At the edge of our site, just beyond the end of a helix, sat an asparagine that the starting binder held by both side chain and backbone. It belonged to our target, 7-cyano-7-deazaguanine synthase from Hyphomonas, and the binder was a miniprotein of 66 residues. Every structure and binding outcome you will hear about came from a model, and none was measured.

The target sequence, possibly a single domain, was: MTADDSIETVVLVSGGIDSAACAAMYANNGGSTTGVFVDYGHPAAIEEFASAEKVCAALGIPLLKTSFSTDRITGPGEIVGRNALLIWSAVFASGIKKGVIAIGVHAGTTYYDCSSTFITRMDNMLAESTNGLVRISAPFVNASKSEVFSYLQRSKVEASLTYSCESGSKEPCGICASCQDRTKLGLR

The starting binder was: MTLRELLEKVEAKKNEPDAKEKAAEIFKKYKEEDGGSLGTFAYLLARVMGQEEAYKFLFFIINKNN

Computed backbone of the complex, before any changes:
């Protein structure tokens, strides 16, 4: 494949450090990049979306929002199949025909849907569904949290623009796994 | 030589110590001379060498070029 201006880059942006680093990587390295935020009715959706808007504005990229409602109320912690839901929602919301869906998963998380095995299987399903035209890109899948944070620091996106509290409170709860990760990085 | 042909040569020698450095140099020229994007580069790299190997190369490239 040579120069083909129809190749799209769609980045899942959730307002947190990992997605911000991933978005910065693609936005700062040529071509056009579009962010997608998925609101699946989770508690943090309002604050996460506000953060995703700030991150995308800082990067100069458009942000699409897609949402759906459910009677189920999720709590903090692992949500089974969440990254599968996010990936396919980004495919649907963007209408991508040819290109990559980028996601900021990394090796520091033990959840199956953050693993290279999961990403490979989802990529194969997406490739089969699109005749090889749409692929998943997970550039941090073998990186630690500190390596992802170091990349964000080298980018032009301030970490203060990011939000990751799983409870959705304006003041971070301080007790969820995501708040503890921020504390370990020296962030609020 | 096309970007695909260059990446196929890298894949053929992927276990050599300088394989990732060669890939990073190819991306730099692709971006600077052809106006290419990381998204397109990642797309093609995965088609040439498979996704597992491509992620190792991409991680090196992003650290080299940032």
């Amino acid at each position: 494949m040579t120069a083909d201006d129809s190749i799209e880059t769609v980045v899942l942006v959730s307002g947190g450090i990992d997605s911000a680093a991933c978005a910065a990587m693609y936005a700062n390295n040529g071509g056009s990049t579009t962010g997608v935020f998925v609101d699946y009715g989770h508690p943090a959706a309002i604050e996460e979306f506000a953060s995703a808007e700030k991150v995308c504005a800082a990067l100069g990229i458009p942000l699409l929002k897609t949402s759906f409602s459910t009677d189920r109320i999720t709590g903090p912690g692992e949500i089974v199949g969440r990254n599968a839901l996010l990936i396919w929602s980004a495919v649907f919301a963007s209408g991508i025909k040819k290109g990559v869906i980028a996601i900021g998963v990394h090796a520091g998380t033990t959840y199956y849907d953050c693993s290279s095995t999961f990403i490979t299987r989802m990529d194969n399903m997406l490739a089969e569904s699109t005749n090889g035209l749409v692929r998943i890109s997970a550039p941090f899948v073998n990186a630690s949290k500190s390596e992802v944070f170091s990349y964000l620091q080298r980018s032009k996106v301030e970490a203060s623009l990011t939000y990751s509290c799983e409870s959705g409170s304006k003041e971070p709860c301080g007790i969820c796994a995501s708040c503890q990760d921020r504390t370990k990085l020296g962030l609020r | 030589m096309t970007l695909r042909e260059l990446l196929e040569k890298v894949e053929a020698k992927k276990n050599e110590p300088d394989a990732k450095e060669k890939a990073a140099e190819i991306f730099k020229k692709y971006k600077e001379e052809d106006g290419g994007s990381l998204g397109t580069f990642a797309y093609l790299l995965a088609r040439v060498m498979g996704q597992e190997e491509a992620y190792k190369f991409l991680f090196f490239i992003i650290n080299k070029n940032n």

That asparagine was N29. The binder's helix 2 touched it, helix 3 lay across target M25, Y26 and I7, and helix 4 ran past target A138 toward R154. Each trial mutated the current lead, initially this starting design, and was compared with it.

Trial 1 was K29E, and as I read the prediction, it was a large loss for binding. The binder's K29, in helix 2, had no steady target contact, yet with glutamate the model found no convincing way to dock. Reversing the charge may have disturbed the binder itself; the contacts offered no explanation.

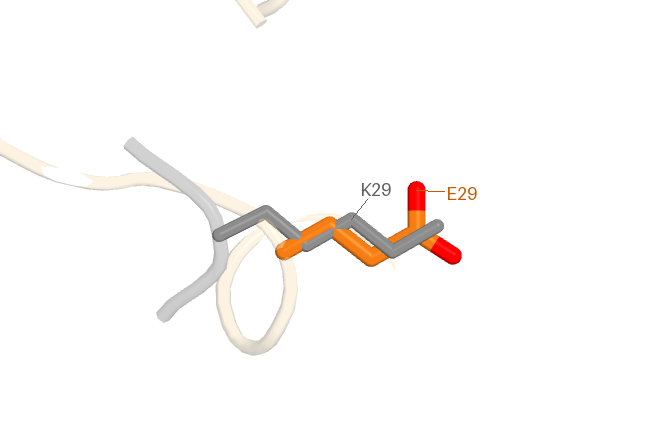
K29E overlaid on the earlier pose, with the old side chain gray and the new one orange; target residues, blue in these close-ups, were too distant to draw. Dashes in these pictures mark polar contacts in a single prediction; a bond that most other predictions lack is treated as absent in the text.

Trial 2 examined N63W, and predicted binding was about unchanged. In helix 4, the asparagine had hydrogen-bonded to target R154. Tryptophan lay against target E147, S150 and R154, bonding to the arginine through its backbone. Apparently this was an even trade, and N63 stayed.

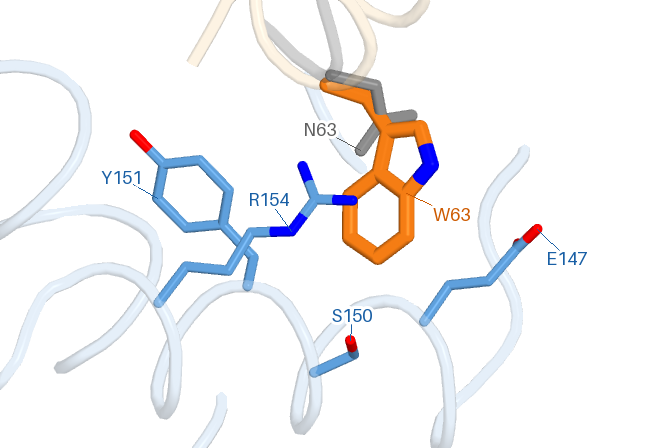
N63W with target E147, S150, Y151 and R154.

Following F59D, in trial 3, the modelled complex was less stable. The phenylalanine, in helix 4, had rested on target A143 and E147, and aspartate left the placement uncertain. I suspect that losing the ring and putting an acid near E147 both hurt.

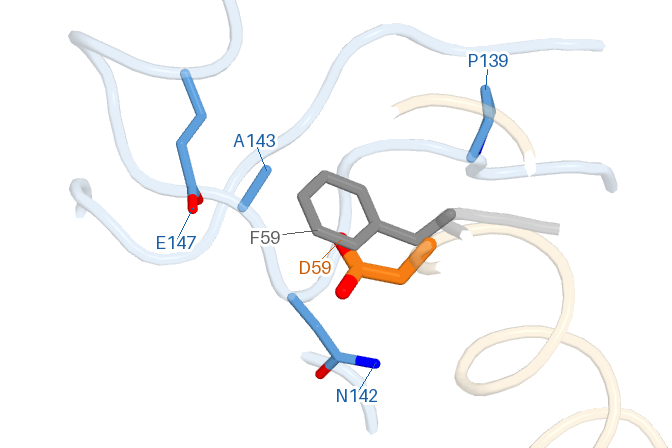
F59D with target P139, N142, A143 and E147.

In the trial 4 variant, with M49L, E52D and N66Q, the predicted bond with the target was stronger than in the current lead. Position 49, in helix 3, made no steady contact either way. In helix 4, the shorter D52 found a hydrogen bond to target T120 that glutamate had lacked, while the binder's terminal residue moved from target Y151 to R154. I could not credit any single mutation, and all three were carried forward.

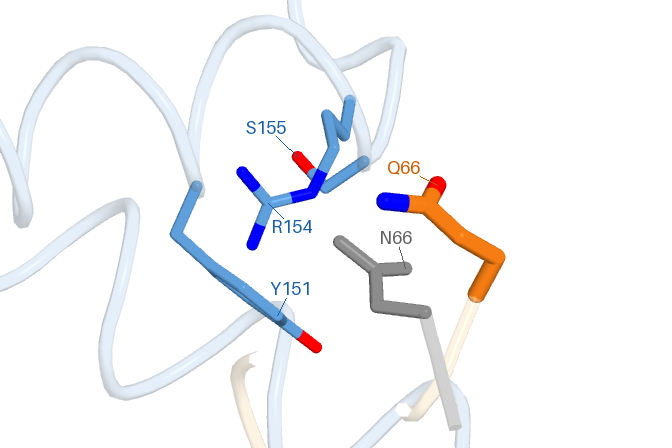
N66Q with target Y151, R154 and S155.

After L44I, in trial 5, the binder was expected to bind much as before. The leucine, in helix 3, had touched target D4; isoleucine did not. Binder L3 picked up target I7, while binder Y30 and D34 let go of target M1, and binder Q66 of target R154. These peripheral exchanges seemed to matter little overall, and L44 stayed.

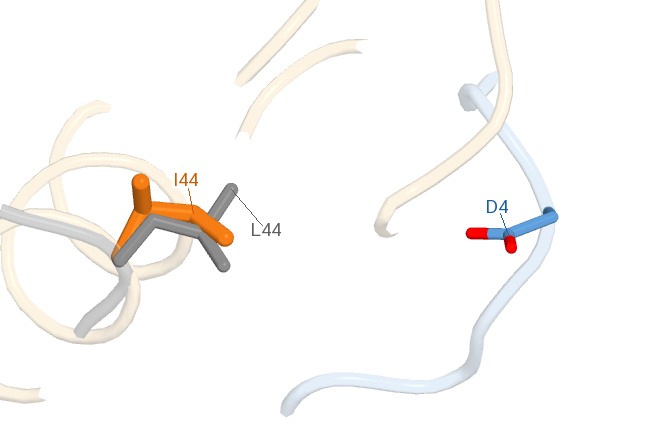
L44I with target D4.

Trial 6 combined L38K, L44E and D52W, and the computed call was far worse. Binder L38, in helix 3, had nestled against target M25, Y26 and N29, with a backbone-to-backbone hydrogen bond to N29. The variant had no reliable docked arrangement. Lysine on a greasy patch, glutamate near target D4 and tryptophan replacing the partner of target T120 were all plausible culprits.

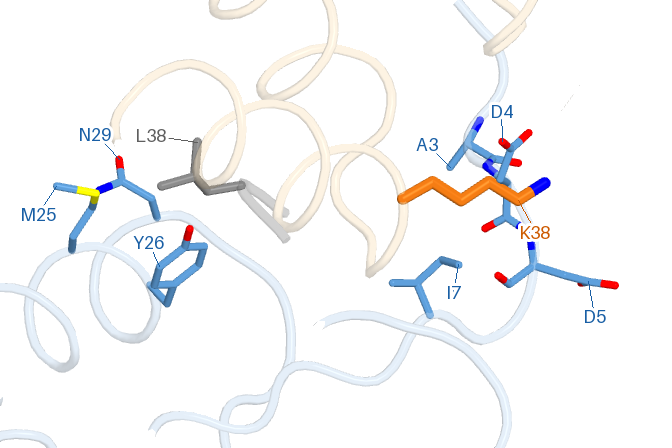
L38K overlaid on the earlier pose, with target residues including I7, M25, Y26 and N29.

Trial 7 brought K31W, I62E and N65E, and to my eye the prediction showed a large loss. Binder K31, in helix 2, had hydrogen-bonded to target N29; I62, in helix 4, had leaned on target M25; and N65, in the tail, had no steady partner. The model could no longer place the binder with confidence. Losing the lysine's bond or charging a nonpolar contact could have been responsible, but neither was tested alone.

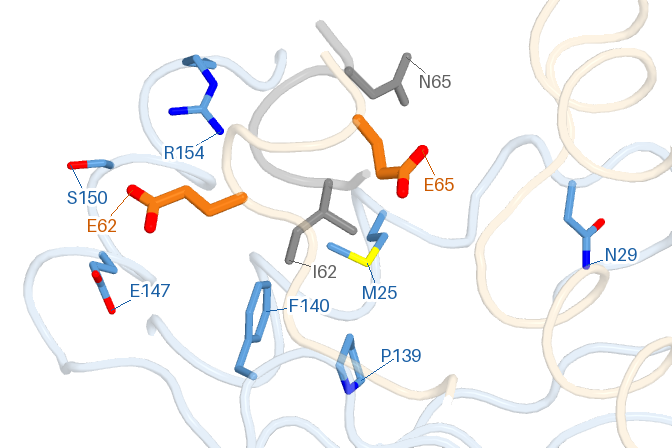
I62E and N65E with target residues including M25, F140, E147 and R154.

In trial 8 we looked at S37F, and predicted binding was greatly diminished. The serine, in the loop before helix 3, had sat against target G30. With phenylalanine, no trustworthy complex emerged. A close approach to a glycine probably left too little room for a ring.

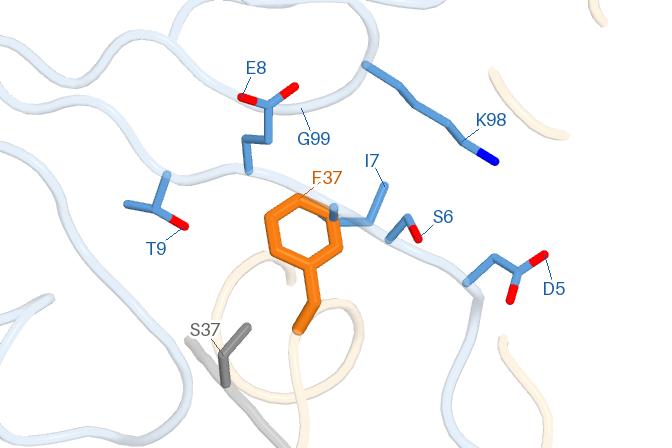
S37F overlaid on the earlier pose, with target residues including I7, E8, T9 and K98.

Following I61V, in trial 9, the computed complex was more stable. Neither side chain at this helix 4 position made steady contact with the target, so the contacts did not tell us why. Removing one carbon may have eased the binder's own packing. V61 joined the current lead.

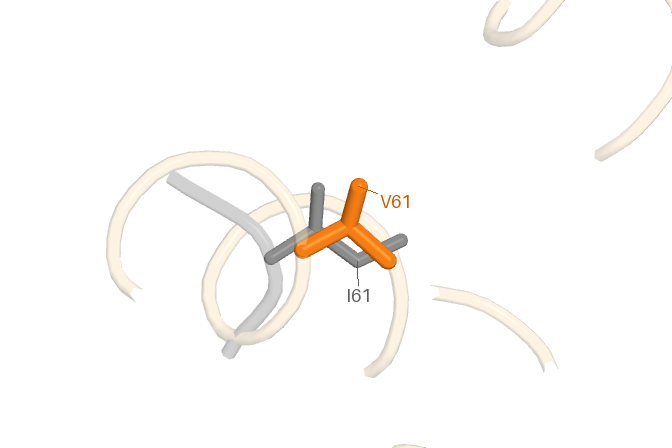
I61V, with no target residue near enough to draw.

In the Y55N variant, trial 10, the modelled bond was far stronger than in the current lead. The tyrosine, in helix 4, had covered target I119, S137, A138 and V141 and hydrogen-bonded to the backbones of I136 and A138. Asparagine kept just the A138 bond and contact with A138 and V141.

But notice what happened around it. Binder A42, A46 and Q51 settled onto target Y26, R135 and I119, respectively, although binder F27 lost target N29 and binder Y43 lost target V100. My inference was that the smaller side chain let the helices seat more closely while still bonding to exposed backbone. N55 was carried forward.

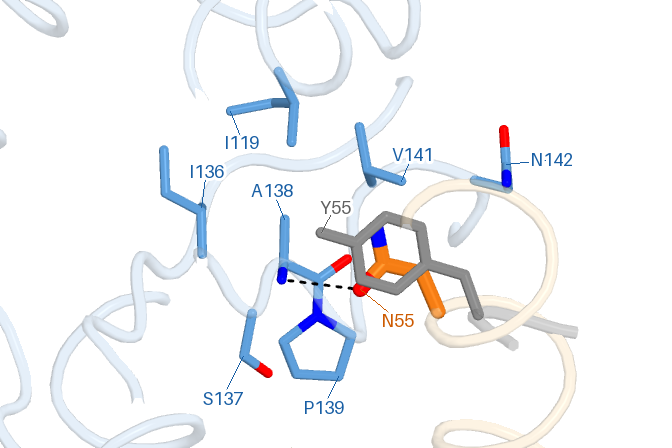
Y55N with target residues including I119, I136, S137, A138 and V141.

After G39M, in trial 11, the binder was predicted to bind much more loosely. The glycine, in helix 3, had only grazed target I7, T9, Y26 and V100. Methionine reached target I7, E8 and G31, but binder A46 came off target R135. The added side chain probably propped the helix away from the surface.

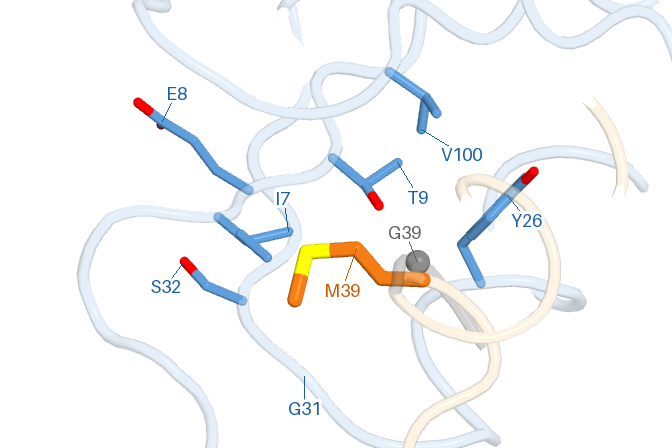
G39M with target residues including I7, E8, Y26 and G31.

For K56Q, trial 12, the model's call was no real difference. Lysine and glutamine alike just brushed target N142 from helix 4, so the charge there seemed dispensable. K56 stayed.

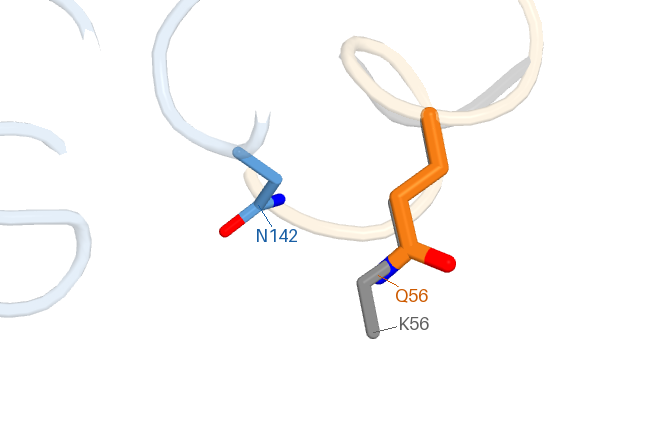
K56Q with target N142.

Trial 13 was F59W, which I would describe as a non-event for predicted binding. The phenylalanine by now touched target P139, F140, A143 and E147. Tryptophan kept F140 and A143, and binder Y43 lost its hydrogen bond to the backbone of target G132. Taken with the aspartate result, this suggested that an aromatic ring suited the spot, with nothing gained from a larger one. F59 remained.

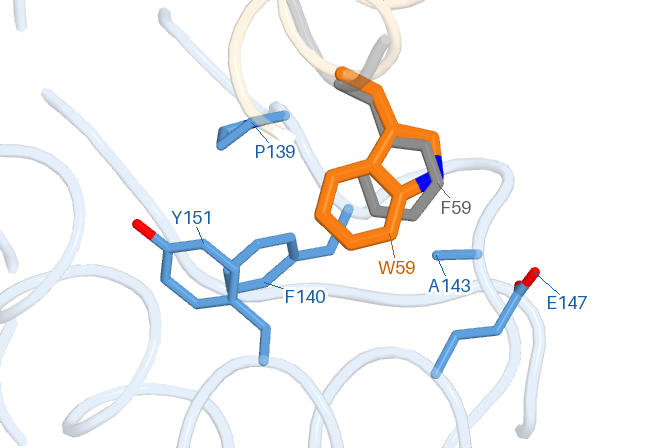
F59W with target P139, F140, A143, E147 and Y151.

Trial 14 examined F27M, G36A and L58K, and computed binding was sharply reduced. Binder F27, in helix 2, had skimmed target N29; loop residue G36 had skimmed N29 and G30; and L58, in helix 4, had rested on target P139. None of the replacements held a steady contact. The binder shifted, its K31 losing the bond to target N29 and its N55 losing target A138. Lysine seemed a poor partner for proline, though the blame could not be divided.

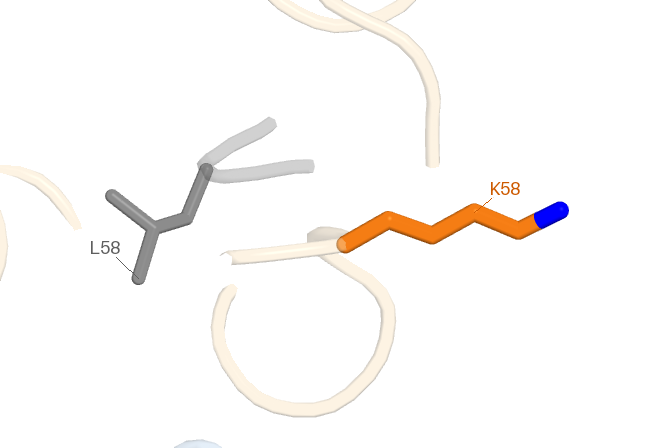
L58K, with the old binder overlaid on the new pose and no target residue near enough to draw.

Following L38E, A46H and R47M, all in helix 3, the modelled complex of trial 15 was less stable. Glutamate kept target Y26 but gave up M25 and N29, backbone bond included. Histidine traded alanine's contact with target R135 for a hydrogen bond to S137. Methionine removed a positive charge near target R135 but lost arginine's contact with G132. Binder S37 also left target G30, and new contacts with target V100, N142 and M25 did not compensate. I suspected the lost leucine, without being able to isolate it.

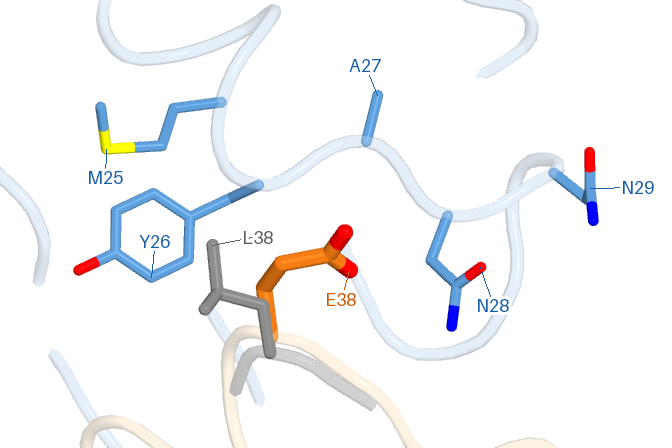
L38E with target M25, Y26, A27, N28 and N29.

In the N55F variant, trial 16, the predicted bond was weaker than in the current lead. Phenylalanine lay on target S116, I119 and V141 but could not supply the hydrogen bond to A138. Binder Y43 regained target V100 and binder D52 regained target T120, while the contacts that A42, A46 and Q51 had gained with asparagine vanished. Since tyrosine had lacked those too, aromatic bulk looked like the shared problem. N55 stayed.

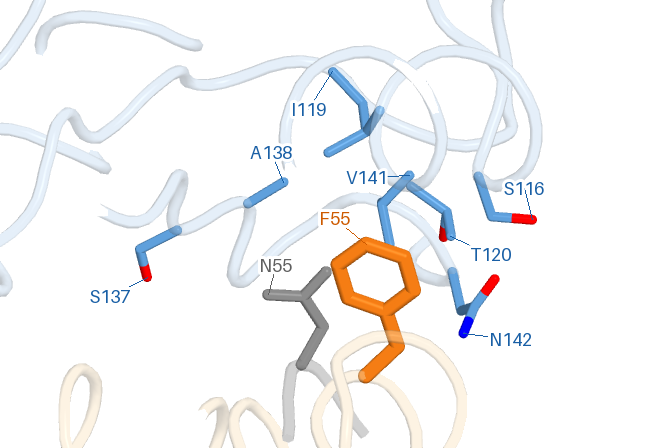
N55F with target residues including S116, I119, A138 and V141.

The best design overall was therefore the one from trial 10, carrying M49L, E52D, Y55N, I61V and N66Q. It was predicted to bind far better than the start, with a confidently modelled interface.

Its sequence was: MTLRELLEKVEAKKNEPDAKEKAAEIFKKYKEEDGGSLGTFAYLLARVLGQDEANKFLFFVINKNQ

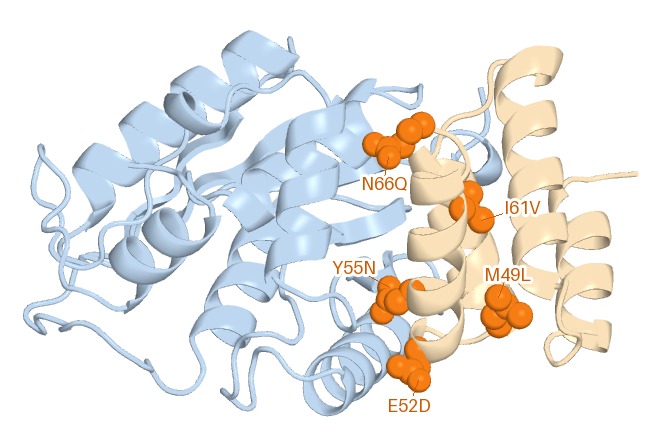
The final complex, with the target pale blue, the binder pale orange and the side chains that differ from the start as orange spheres.

So what did this target want? Most clearly, the predictions favored a compact polar side chain at binder position 55, bonding to the backbone of target A138, and an aromatic at 59 over target F140 and A143. They favored staying small at 37 and 39, where the binder approached target G30 and I7.

With less certainty, since these changed only in groups, they favored nonpolar side chains at binder 38 and 62 against target M25, another at 58 against target P139, and lysine at 31 bonding to target N29. Binder Y43, never mutated, spanned target I7, L133 and R135, while positions 44, 56 and 63 tolerated the single substitutions tried. What the predictions discouraged was bulk at binder 37, 39 and 55, an acid at 29 or 59, and, more tentatively, any charge on those nonpolar contacts.